The target, an ASCH domain-containing protein: MFPEEAETKRSKNKPEDTVCQADSNKKSDRKLMIGDKMTPQELWNQYKRVNPNIGDSIDAWQFGAEPDQLAQLVLKGVKTATASAYDLYKVDNEPLPQKDSYDVILDSQNQAICIIQIIKVSVVPFKEVSDEHAFKEGEGDRSLTWWQDSHRKIFTQWFKDAALTFKEDSLIVLEEFRCVYPHLTNKSKNAIMD

The starting binder, a nanobody: QVQLVESGGALVQPGGSLRLSCAASGRPVSRFPVRWYRQAPGKEREWVAYISRSGDEILYEDSVKGRFTISRDDARNTVYLQMNSLKPEDTAVYYCAAEIPVVRGSRLYWGQGTQVTVSS

Predicted structure:
């Protein structure tokens, strides 16, 4: 149920972090939600003990909407890919993702959930995104049709917001990655999937 | 790209005061929430204070409440942490951090930190 509605990477341009929150997010509740139990630095240091060559520069981020659920899918190995719109990198003046880099994936409270290694980066037209990629994204029913429907809707809106027009041959940045830390047991992975 | 640079750390006697600065570049500081963290020697980094994008919501970790004040100066693109009644246990490297929307999602940016030492 949940993965089929995830369009998470595309909500990045929301201007306000409090506008859509429910009234139950009073200041005392937000204090509990804002305080970190696991910081990116703590998780990075734990992983550095087994991979000392990863360096000191920590790149930590949340998936867009539904960051809690998508981070858990990454942790249990169900989500091993993501996609973003190539043309928006120029509009936002951001560097493209790089193969062999390591990122910390955060939940909605900025708790560090896992570390991923980017193992492949490619750029393809939207119409050429494969059913294999859609399956690796781990979202919805994992079909190409579901992936295309959800991403066409989101990219169309985001291109419009940037004064661009989304087309079926618009370039998409595809990333494949793996969760390299922590390592879950099969028992823990099954519990997360439930 | 957003950069965050902390400054204002110093050696100060117990009971003294310092004001830390977190200067942002690349994006207006009014467009993202900012947090202060600190890391004492041999300890894990801990959250200290939070200010929302609008400045309407401000929160503090319990041990600093009443002594520390976070504020924002949008004209200078800077967030401040005023630290009063400093104690030896406040000795730490202080970091600011921001969560900023990016193409892939939202990225957490950190400054390099500034050292605060409270001792006789």
């Amino acid at each position: 149920m949940f993965p089929e509605e995830a369009e998470t990477k595309r909500s990045k341009n929301k201007p306000e972090d409090t506008v859509c929150q429910a009234d139950s997010n009073k200041k005392s509740d937000r204090k509990l939600m804002i305080g970190d139990k696991m910081t990116p630095q703590e998780l990075w240091n734990q992983y550095k003990r087994v991979n000392p060559n990863i360096g000191d520069s920590i790149d930590a981020w949340q998936f867009g909407a539904e960051p809690d659920q998508l981070a858990q899918l990454v942790l249990k190995g169900v989500k091993t890919a993501t996609a973003s719109a190539y043309d928006l990198y120029k509009v936002d003046n951001e560097p493209l993702p790089q193969k062999d880099s390591y990122d910390v994936i955060l939940d909605s409270q900025n708790q560090a959930i896992c570390i991923i290694q980017i193992i492949k980066v490619s750029v393809v037209p939207f119409k050429e995104v494969s059913d294999e990629h859609a399956f690796k994204e781990g979202e919805g029913d994992r079909s190409l049709t579901w992936w295309q429907d959800s991403h066409r809707k989101i990219f169309t809106q985001w291109f419009k917001d940037a004064a661009l027009t989304f087309k079926e041959d618009s370039l998409i940045v595809l990333e494949e990655f793996r969760c390299v830390y922590p390592h879950l047991t099969n028992k823990s992975k099954n519990a997360i999937m439930d | 790209q957003v950069q965050l640079v902390e400054s204002g750390g110093a050696l100060v006697q117990p009971g003294g005061s310092l004001r830390l600065s977190c200067a942002a570049s690349g994006r207006p500081v009014s467009r993202f929430p900012v947090r202060w963290y600190r890391q004492a020697p041999g300890k894990e980094r801990e959250w200290v204070a939070y200010i929302s994008r609008s400045g309407d919501e401000i929160l503090y970790e319990d041990s600093v409440k009443g002594r520390f004040t976070i504020s924002r100066d949008d004209a200078r693109n800077t967030v401040y942490l005023q630290m009063n009644s400093l104690k030896p246990e406040d000795t730490a490297v202080y970091y600011c951090a921001a969560e900023i929307p990016v193409v892939r999602g939202s990225r957490l940016y950190w400054g390099q930190g500034t050292q605060v030492t409270v001792s006789s």

The nanobody's CDR3 loop lies along a target strand (Asp59 to Gln62) and reaches a helical patch (Leu88, Tyr89, Asp92), with the target's acidic Glu94, Asp103 and Glu175 nearby. Numbering is sequential along each chain, not by an antibody scheme. Every structure and binding outcome here is a computed prediction, not a measurement. Each candidate modifies the running best, initially the starting design.

## Candidate 1

Problem: Binder Ser106 shares a backbone hydrogen bond with target Gln62, while Arg107 pairs with target Asp59 and rests against Trp61. What do S106R and R107T do?

Solution: The modelled interaction gets weaker, and the binder cannot be placed reliably. Moving the arginine may sacrifice its salt bridge, though neither substitution is tested alone.

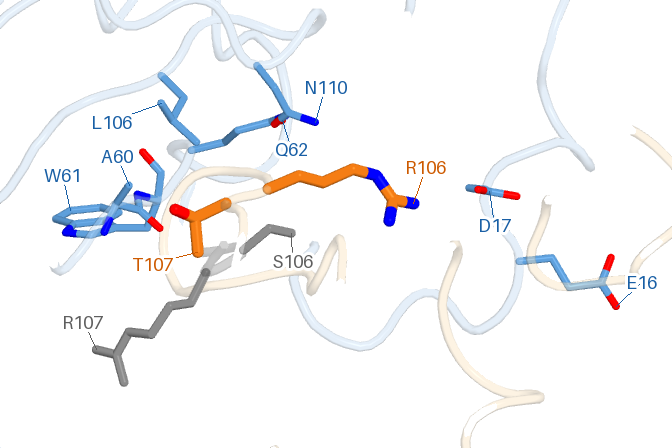
S106R and R107T overlaid on the earlier pose near target Trp61 and Gln62, with old side chains gray, new ones orange and target residues blue. Here and below, any dashes link polar atoms that lie close in one sampled model; only those that persist from model to model count as bonds in the text.

## Candidate 2

Problem: Binder Gly105 grazes target Gln62, Phe63 and Gly64, beside Ser106's backbone bond. How do G105D and S106Q fare?

Solution: They are expected to hurt. No dependable pose emerges; perhaps the loop needs glycine's flexibility, or the acidic site repels aspartate.

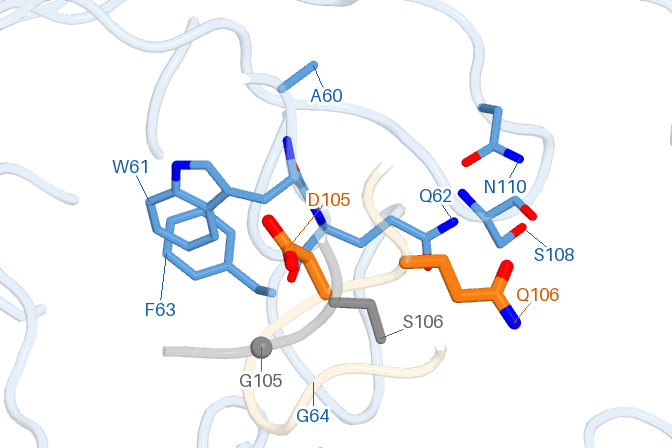
G105D and S106Q overlaid on the earlier pose near target Gln62, Phe63 and Gly64.

## Candidate 3

Problem: Binder Pro33 has no consistent contact, whereas Val103 sits against target Leu88, Tyr89, Asp92 and Glu94. What follows from P33N and V103K?

Solution: This candidate is predicted to bind worse. Its placement is uncertain, but lysine's charge may suit the partly hydrophobic patch poorly.

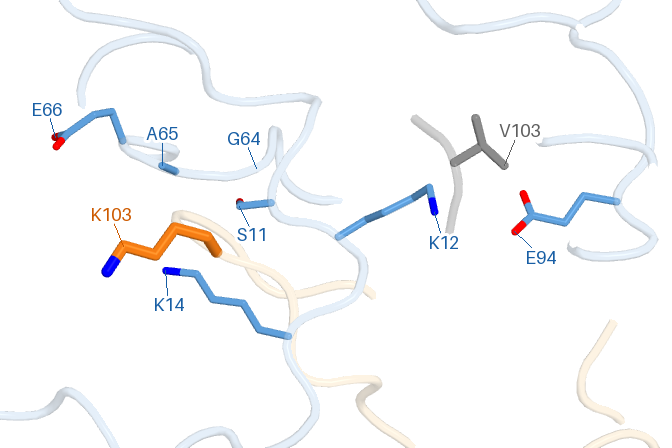
V103K overlaid on the earlier pose, with target Glu66 and Glu94.

## Candidate 4

Problem: Binder Arg53 pairs with target Glu16. Arg104 bridges to target Asp103 and Glu175 while touching Trp61 and Pro97. What about R53Y with R104L?

Solution: The pair is predicted to destabilize the complex. The new contacts are unresolved, but neither replacement can form salt bridges, a plausible cause.

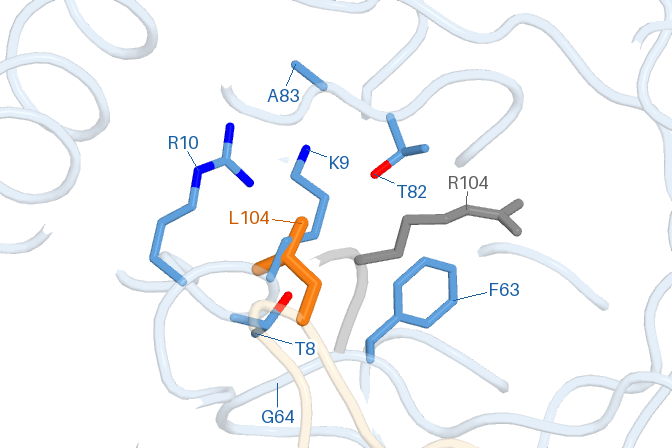
R104L overlaid on the earlier pose, with target Phe63 and Thr82.

## Candidate 5

Problem: R104K and G105A alter that same binder arginine and the glycine near target Gln62. What happens?

Solution: Predicted binding is worse, with no trustworthy pose. Charge is preserved, so lysine's shorter reach or alanine's restricted backbone may be responsible.

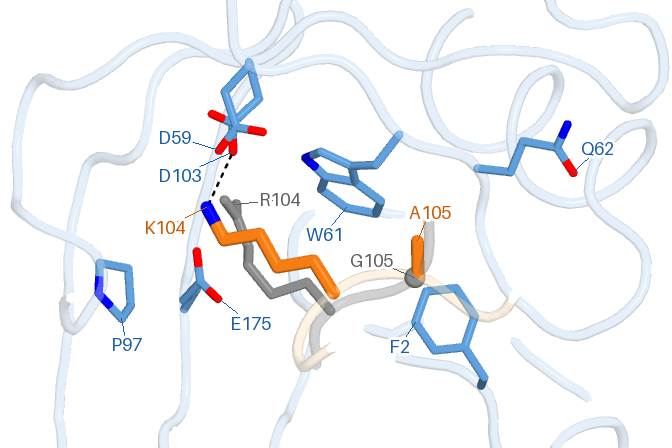
R104K and G105A with target Trp61, Asp103 and Glu175.

## Candidate 6

Problem: Binder Ser106 meets target Gln62 backbone to backbone. What does S106L do alone?

Solution: The modelled interaction gets stronger, making this the running best. Leucine keeps the backbone bond and adds packing against target Gln62. That probably outweighs the hydrogen bond from binder Glu99 to the same glutamine, lost as the pose shifts.

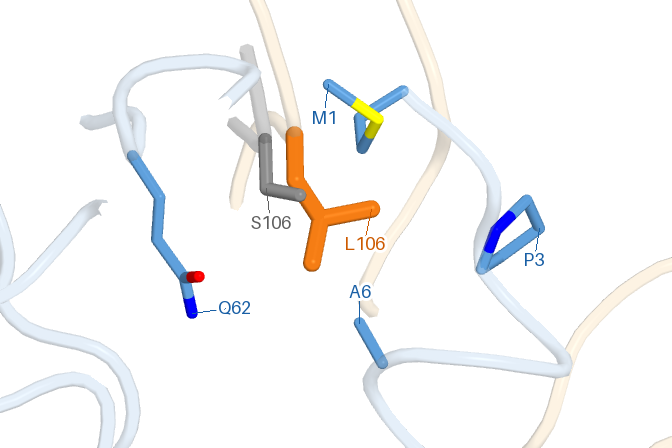
S106L beside target Gln62.

## Candidate 7

Problem: Binder Pro101 grazes target Glu94. Val103 makes a backbone hydrogen bond to that glutamate and covers target Leu88, Tyr89 and Asp92. How do P101L and V103P fare?

Solution: They are predicted to stabilize the complex, and both carry forward. Pro103 nestles against all four target residues, while Leu101 only brushes Asp92. The binder shifts, its Gln1 gaining contacts with target Asn93 and Pro95, and its Arg27 bonding to target Asp92's backbone. Relocating the proline may shape the loop favorably, though the credit cannot be divided.

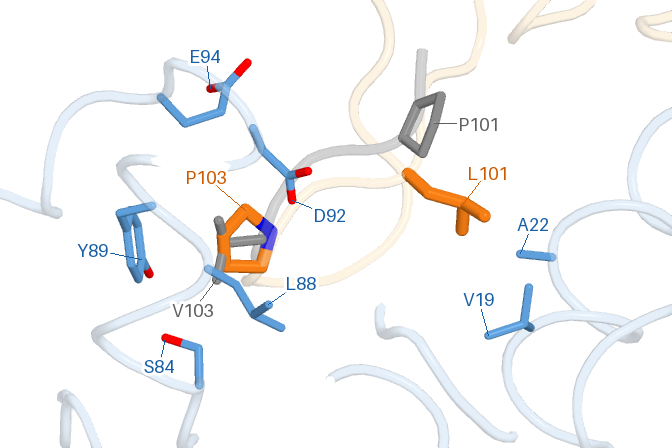
P101L and V103P with target Leu88, Tyr89, Asp92 and Glu94.

## Candidate 8

Problem: Binder Leu101 brushes target Asp92, and Val102 leans on target Glu94. What do L101P and V102P do?

Solution: The modelled interaction gets far weaker, and no clear binding position remains. Three consecutive prolines may force the loop into an unsuitable shape.

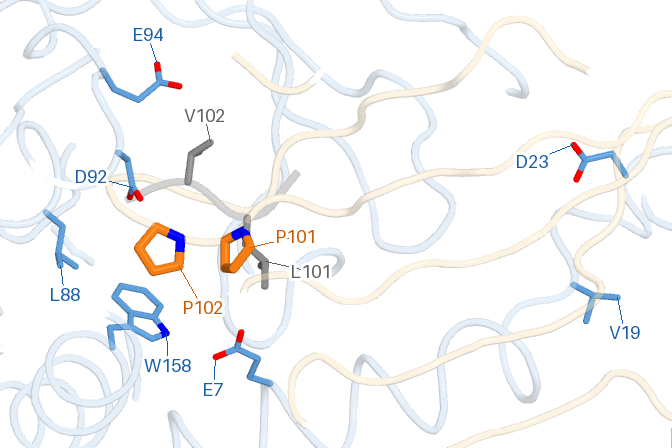
L101P and V102P with target Asp92 and Glu94.

## Candidate 9

Problem: Binder Glu57 pairs with target Lys26, and Arg104 with target Asp103 and Glu175. What follows from E57W and R104N?

Solution: This candidate is predicted to bind far worse. Trp57 finds no lasting partner, and Asn104 only skims target Trp61, Ser84, Tyr89 and Glu175. The lost salt bridges are the likely cause: short, neutral asparagine cannot offset the acids.

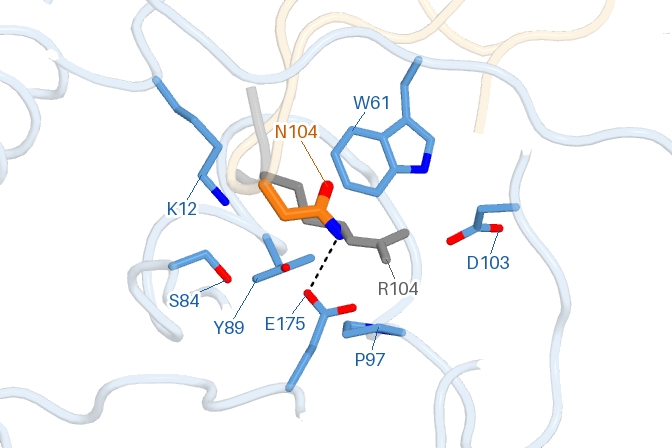
R104N with target Trp61, Asp103 and Glu175.

## Candidate 10

Problem: Binder Glu57 bridges to target Lys26, and Glu99 hydrogen-bonds to target Asn110. What about E57W with E99H?

Solution: The combination is expected to hurt. His99 keeps the bond and adds packing, but Trp57 again gives up the salt bridge, a possible cause. The larger drop in candidate 9 suggests R104N carries its own cost.

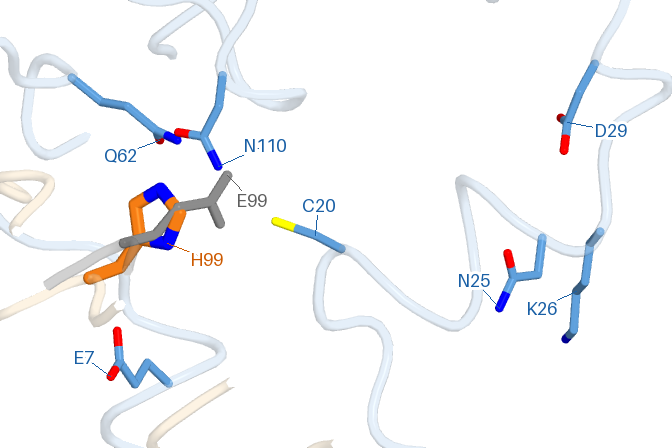
E99H with target Gln62 and Asn110.

## Candidate 11

Problem: Binder Ser52 has no regular partner, while Arg104 engages target Trp61, Asp103 and Glu175. How do S52G and R104K fare?

Solution: Predicted binding is essentially unchanged, so the running best stays. Gly52 remains unengaged, and Lys104 keeps both salt bridges and the tryptophan contact. Positive charge seems to be what matters, which casts suspicion on G105A in candidate 5, although the surrounding loop differs.

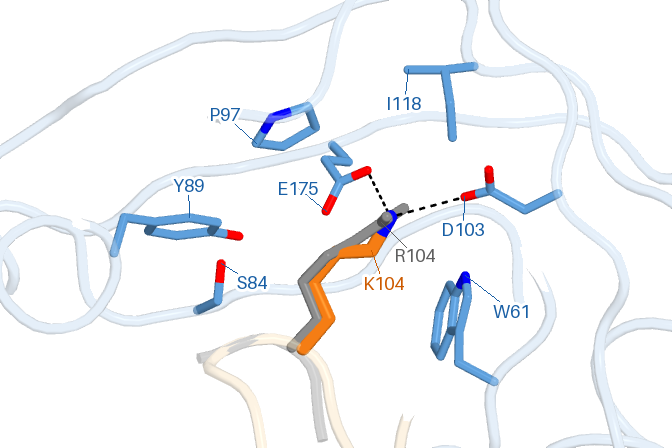
R104K with target Trp61, Asp103 and Glu175.

## Candidate 12

Problem: Binder Leu106 holds target Gln62 through a backbone bond and packing. What does L106F do?

Solution: It is predicted to destabilize the complex. Phenylalanine keeps those contacts and reaches target Gly64, but the binder moves, losing bonds from its Gln1 and Glu99 and bringing its Arg35 near target Arg10. The ring may be too bulky to fit without disturbing contacts elsewhere.

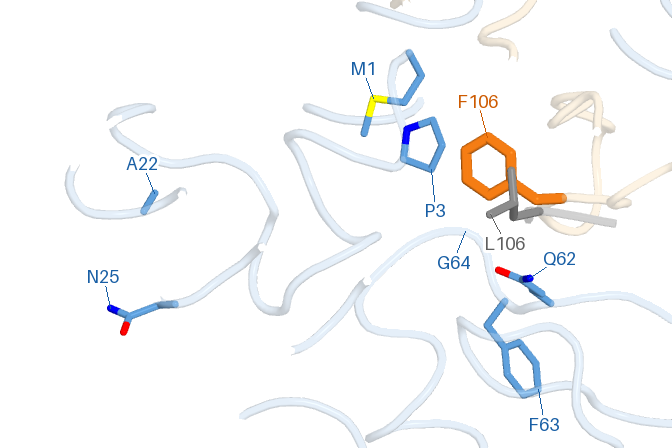
L106F with target Gln62, Phe63 and Gly64.

## Candidate 13

Problem: Binder Arg27 has a salt bridge to target Asp92 and a hydrogen bond to its backbone. Arg53 now pairs with target Asp23. What follows from R27Q and R53L?

Solution: The candidate is predicted to bind better and becomes the running best. Gln27 keeps the hydrogen bond, Leu53 has no stable contact, and both salt bridges disappear. The contacts do not explain this gain.

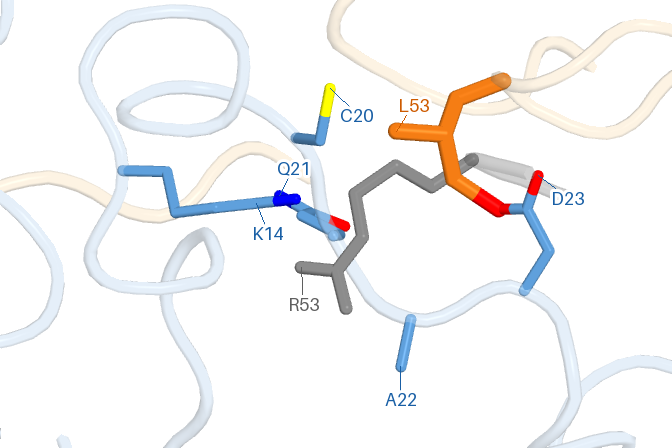
R53L with target Ala22 and Asp23.

## Candidate 14

Problem: Binder Gln27 bonds to target Asp92's backbone. Leu108 shares a backbone bond with target Ala60 and touches target Leu106 and Asn110. What do Q27R and L108V do?

Solution: The modelled interaction gets weaker. Both positions keep their contacts, so the cost may lie in the shifted pose, where binder Gly26, Tyr37 and Tyr109 lose contacts.

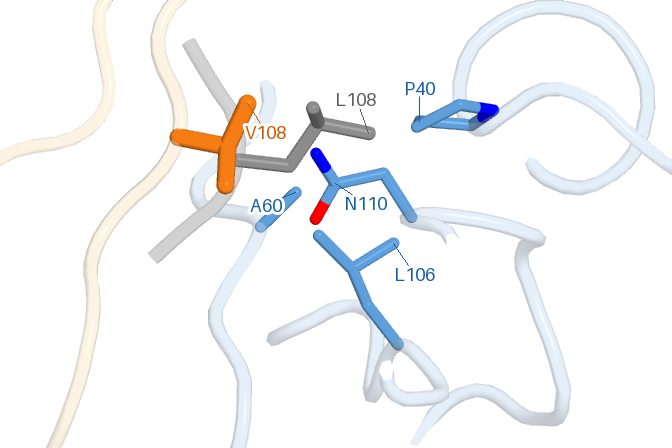
L108V with target Ala60, Leu106 and Asn110.

## Candidate 15

Problem: Binder Pro33 lacks a steady partner, and Leu108 meets target Ala60, Leu106 and Asn110. What about P33S with L108V?

Solution: The pair is expected to help and joins the running best. Ser33 stays unengaged, and Val108 keeps leucine's contacts. Some contacts elsewhere go, but binder Tyr37, Glu44 and Arg104 gain target Asn110, Lys37 and Asp59, respectively. Since candidate 14 shares L108V, the accompanying substitution probably makes the difference, perhaps through the pose.

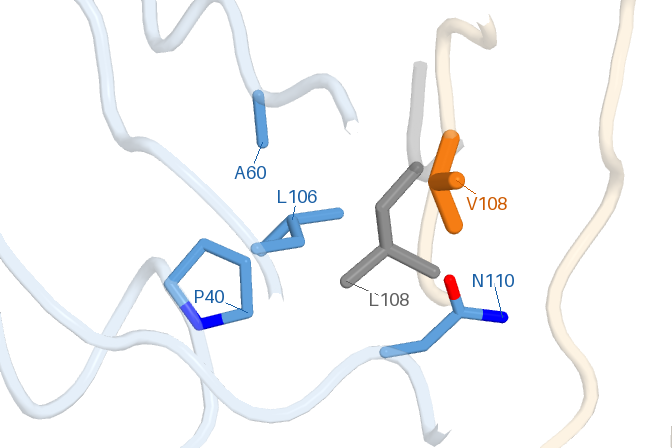
L108V with target Pro40, Ala60, Leu106 and Asn110.

## Candidate 16

Problem: Binder Pro103 rests on target Leu88, Tyr89, Asp92 and Glu94. How does P103I fare?

Solution: It is predicted to destabilize the complex greatly. Isoleucine keeps the helical contacts but loses target Glu94. So large an effect suggests that proline's ring also sets the loop's shape.

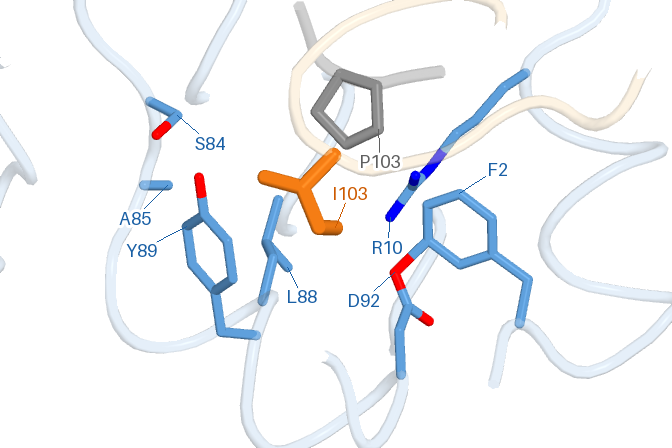
P103I with target Leu88, Tyr89 and Asp92.

## Candidate 17

Problem: Binder Val102 touches target Glu94, and Val108 meets target Ala60, Leu106 and Asn110. What do V102I and V108I do?

Solution: This candidate is predicted to bind worse. The old contacts persist, while Ile102 adds target Trp61 and Ile108 adds target Gln62. These contacts leave the loss unexplained, though crowding is possible.

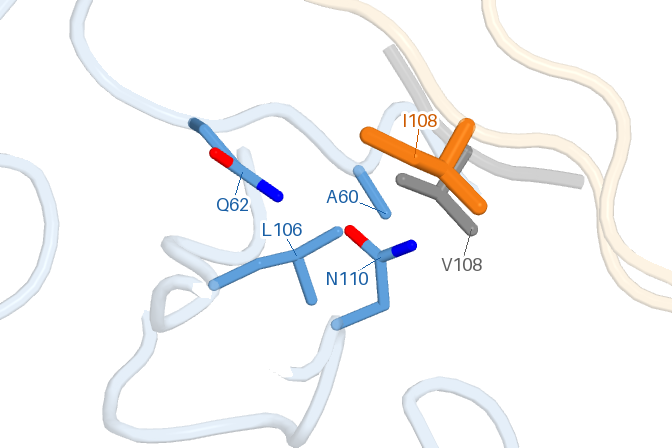
V108I with target Ala60, Gln62, Leu106 and Asn110.

## The overall best

Candidate 15 is the overall best and is predicted to bind far better than the start, with a confidently modelled interface. It carries R27Q, P33S, R53L, P101L, V103P, S106L and L108V.

Its sequence: QVQLVESGGALVQPGGSLRLSCAASGQPVSRFSVRWYRQAPGKEREWVAYISLSGDEILYEDSVKGRFTISRDDARNTVYLQMNSLKPEDTAVYYCAAEILVPRGLRVYWGQGTQVTVSS

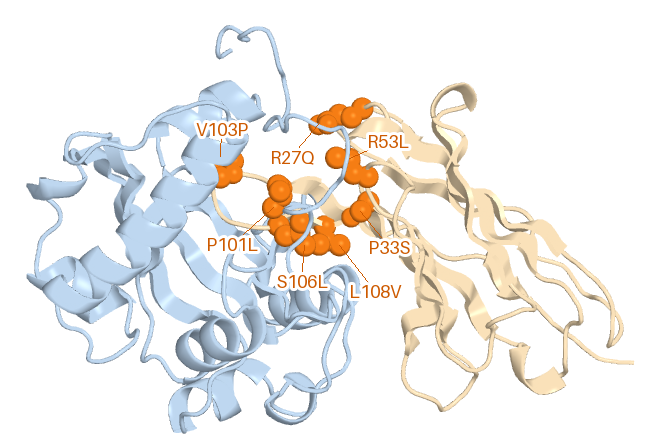
The final complex, with the target pale blue, the binder pale orange and substituted side chains as orange spheres.

## What this target wants

The predictions favor a CDR3 whose backbone, at positions 106 and 108, bonds to the target strand at Gln62 and Ala60. Leucine suits binder position 106 better than serine or phenylalanine, and valine or leucine fits 108. Proline is favored at binder position 103, against the target's helical patch. Position 104 calls for arginine or lysine to meet target Asp103 and Glu175.

The best model also retains binder Val102, Gly105 and Arg107, the last pairing with target Asp59 and Glu94. Binder Tyr37, Glu99 and Trp110 gather around target Asn110, and binder Arg45 holds target Met38, Thr39 and Gln111.

On the binder, the predictions argue against isoleucine at 103 and, from paired substitutions only, against neutral residues at 104 or 107, tryptophan at 57, replacing Gly105, or a run of prolines. Extra bulk that adds contacts does not necessarily strengthen the modelled interaction.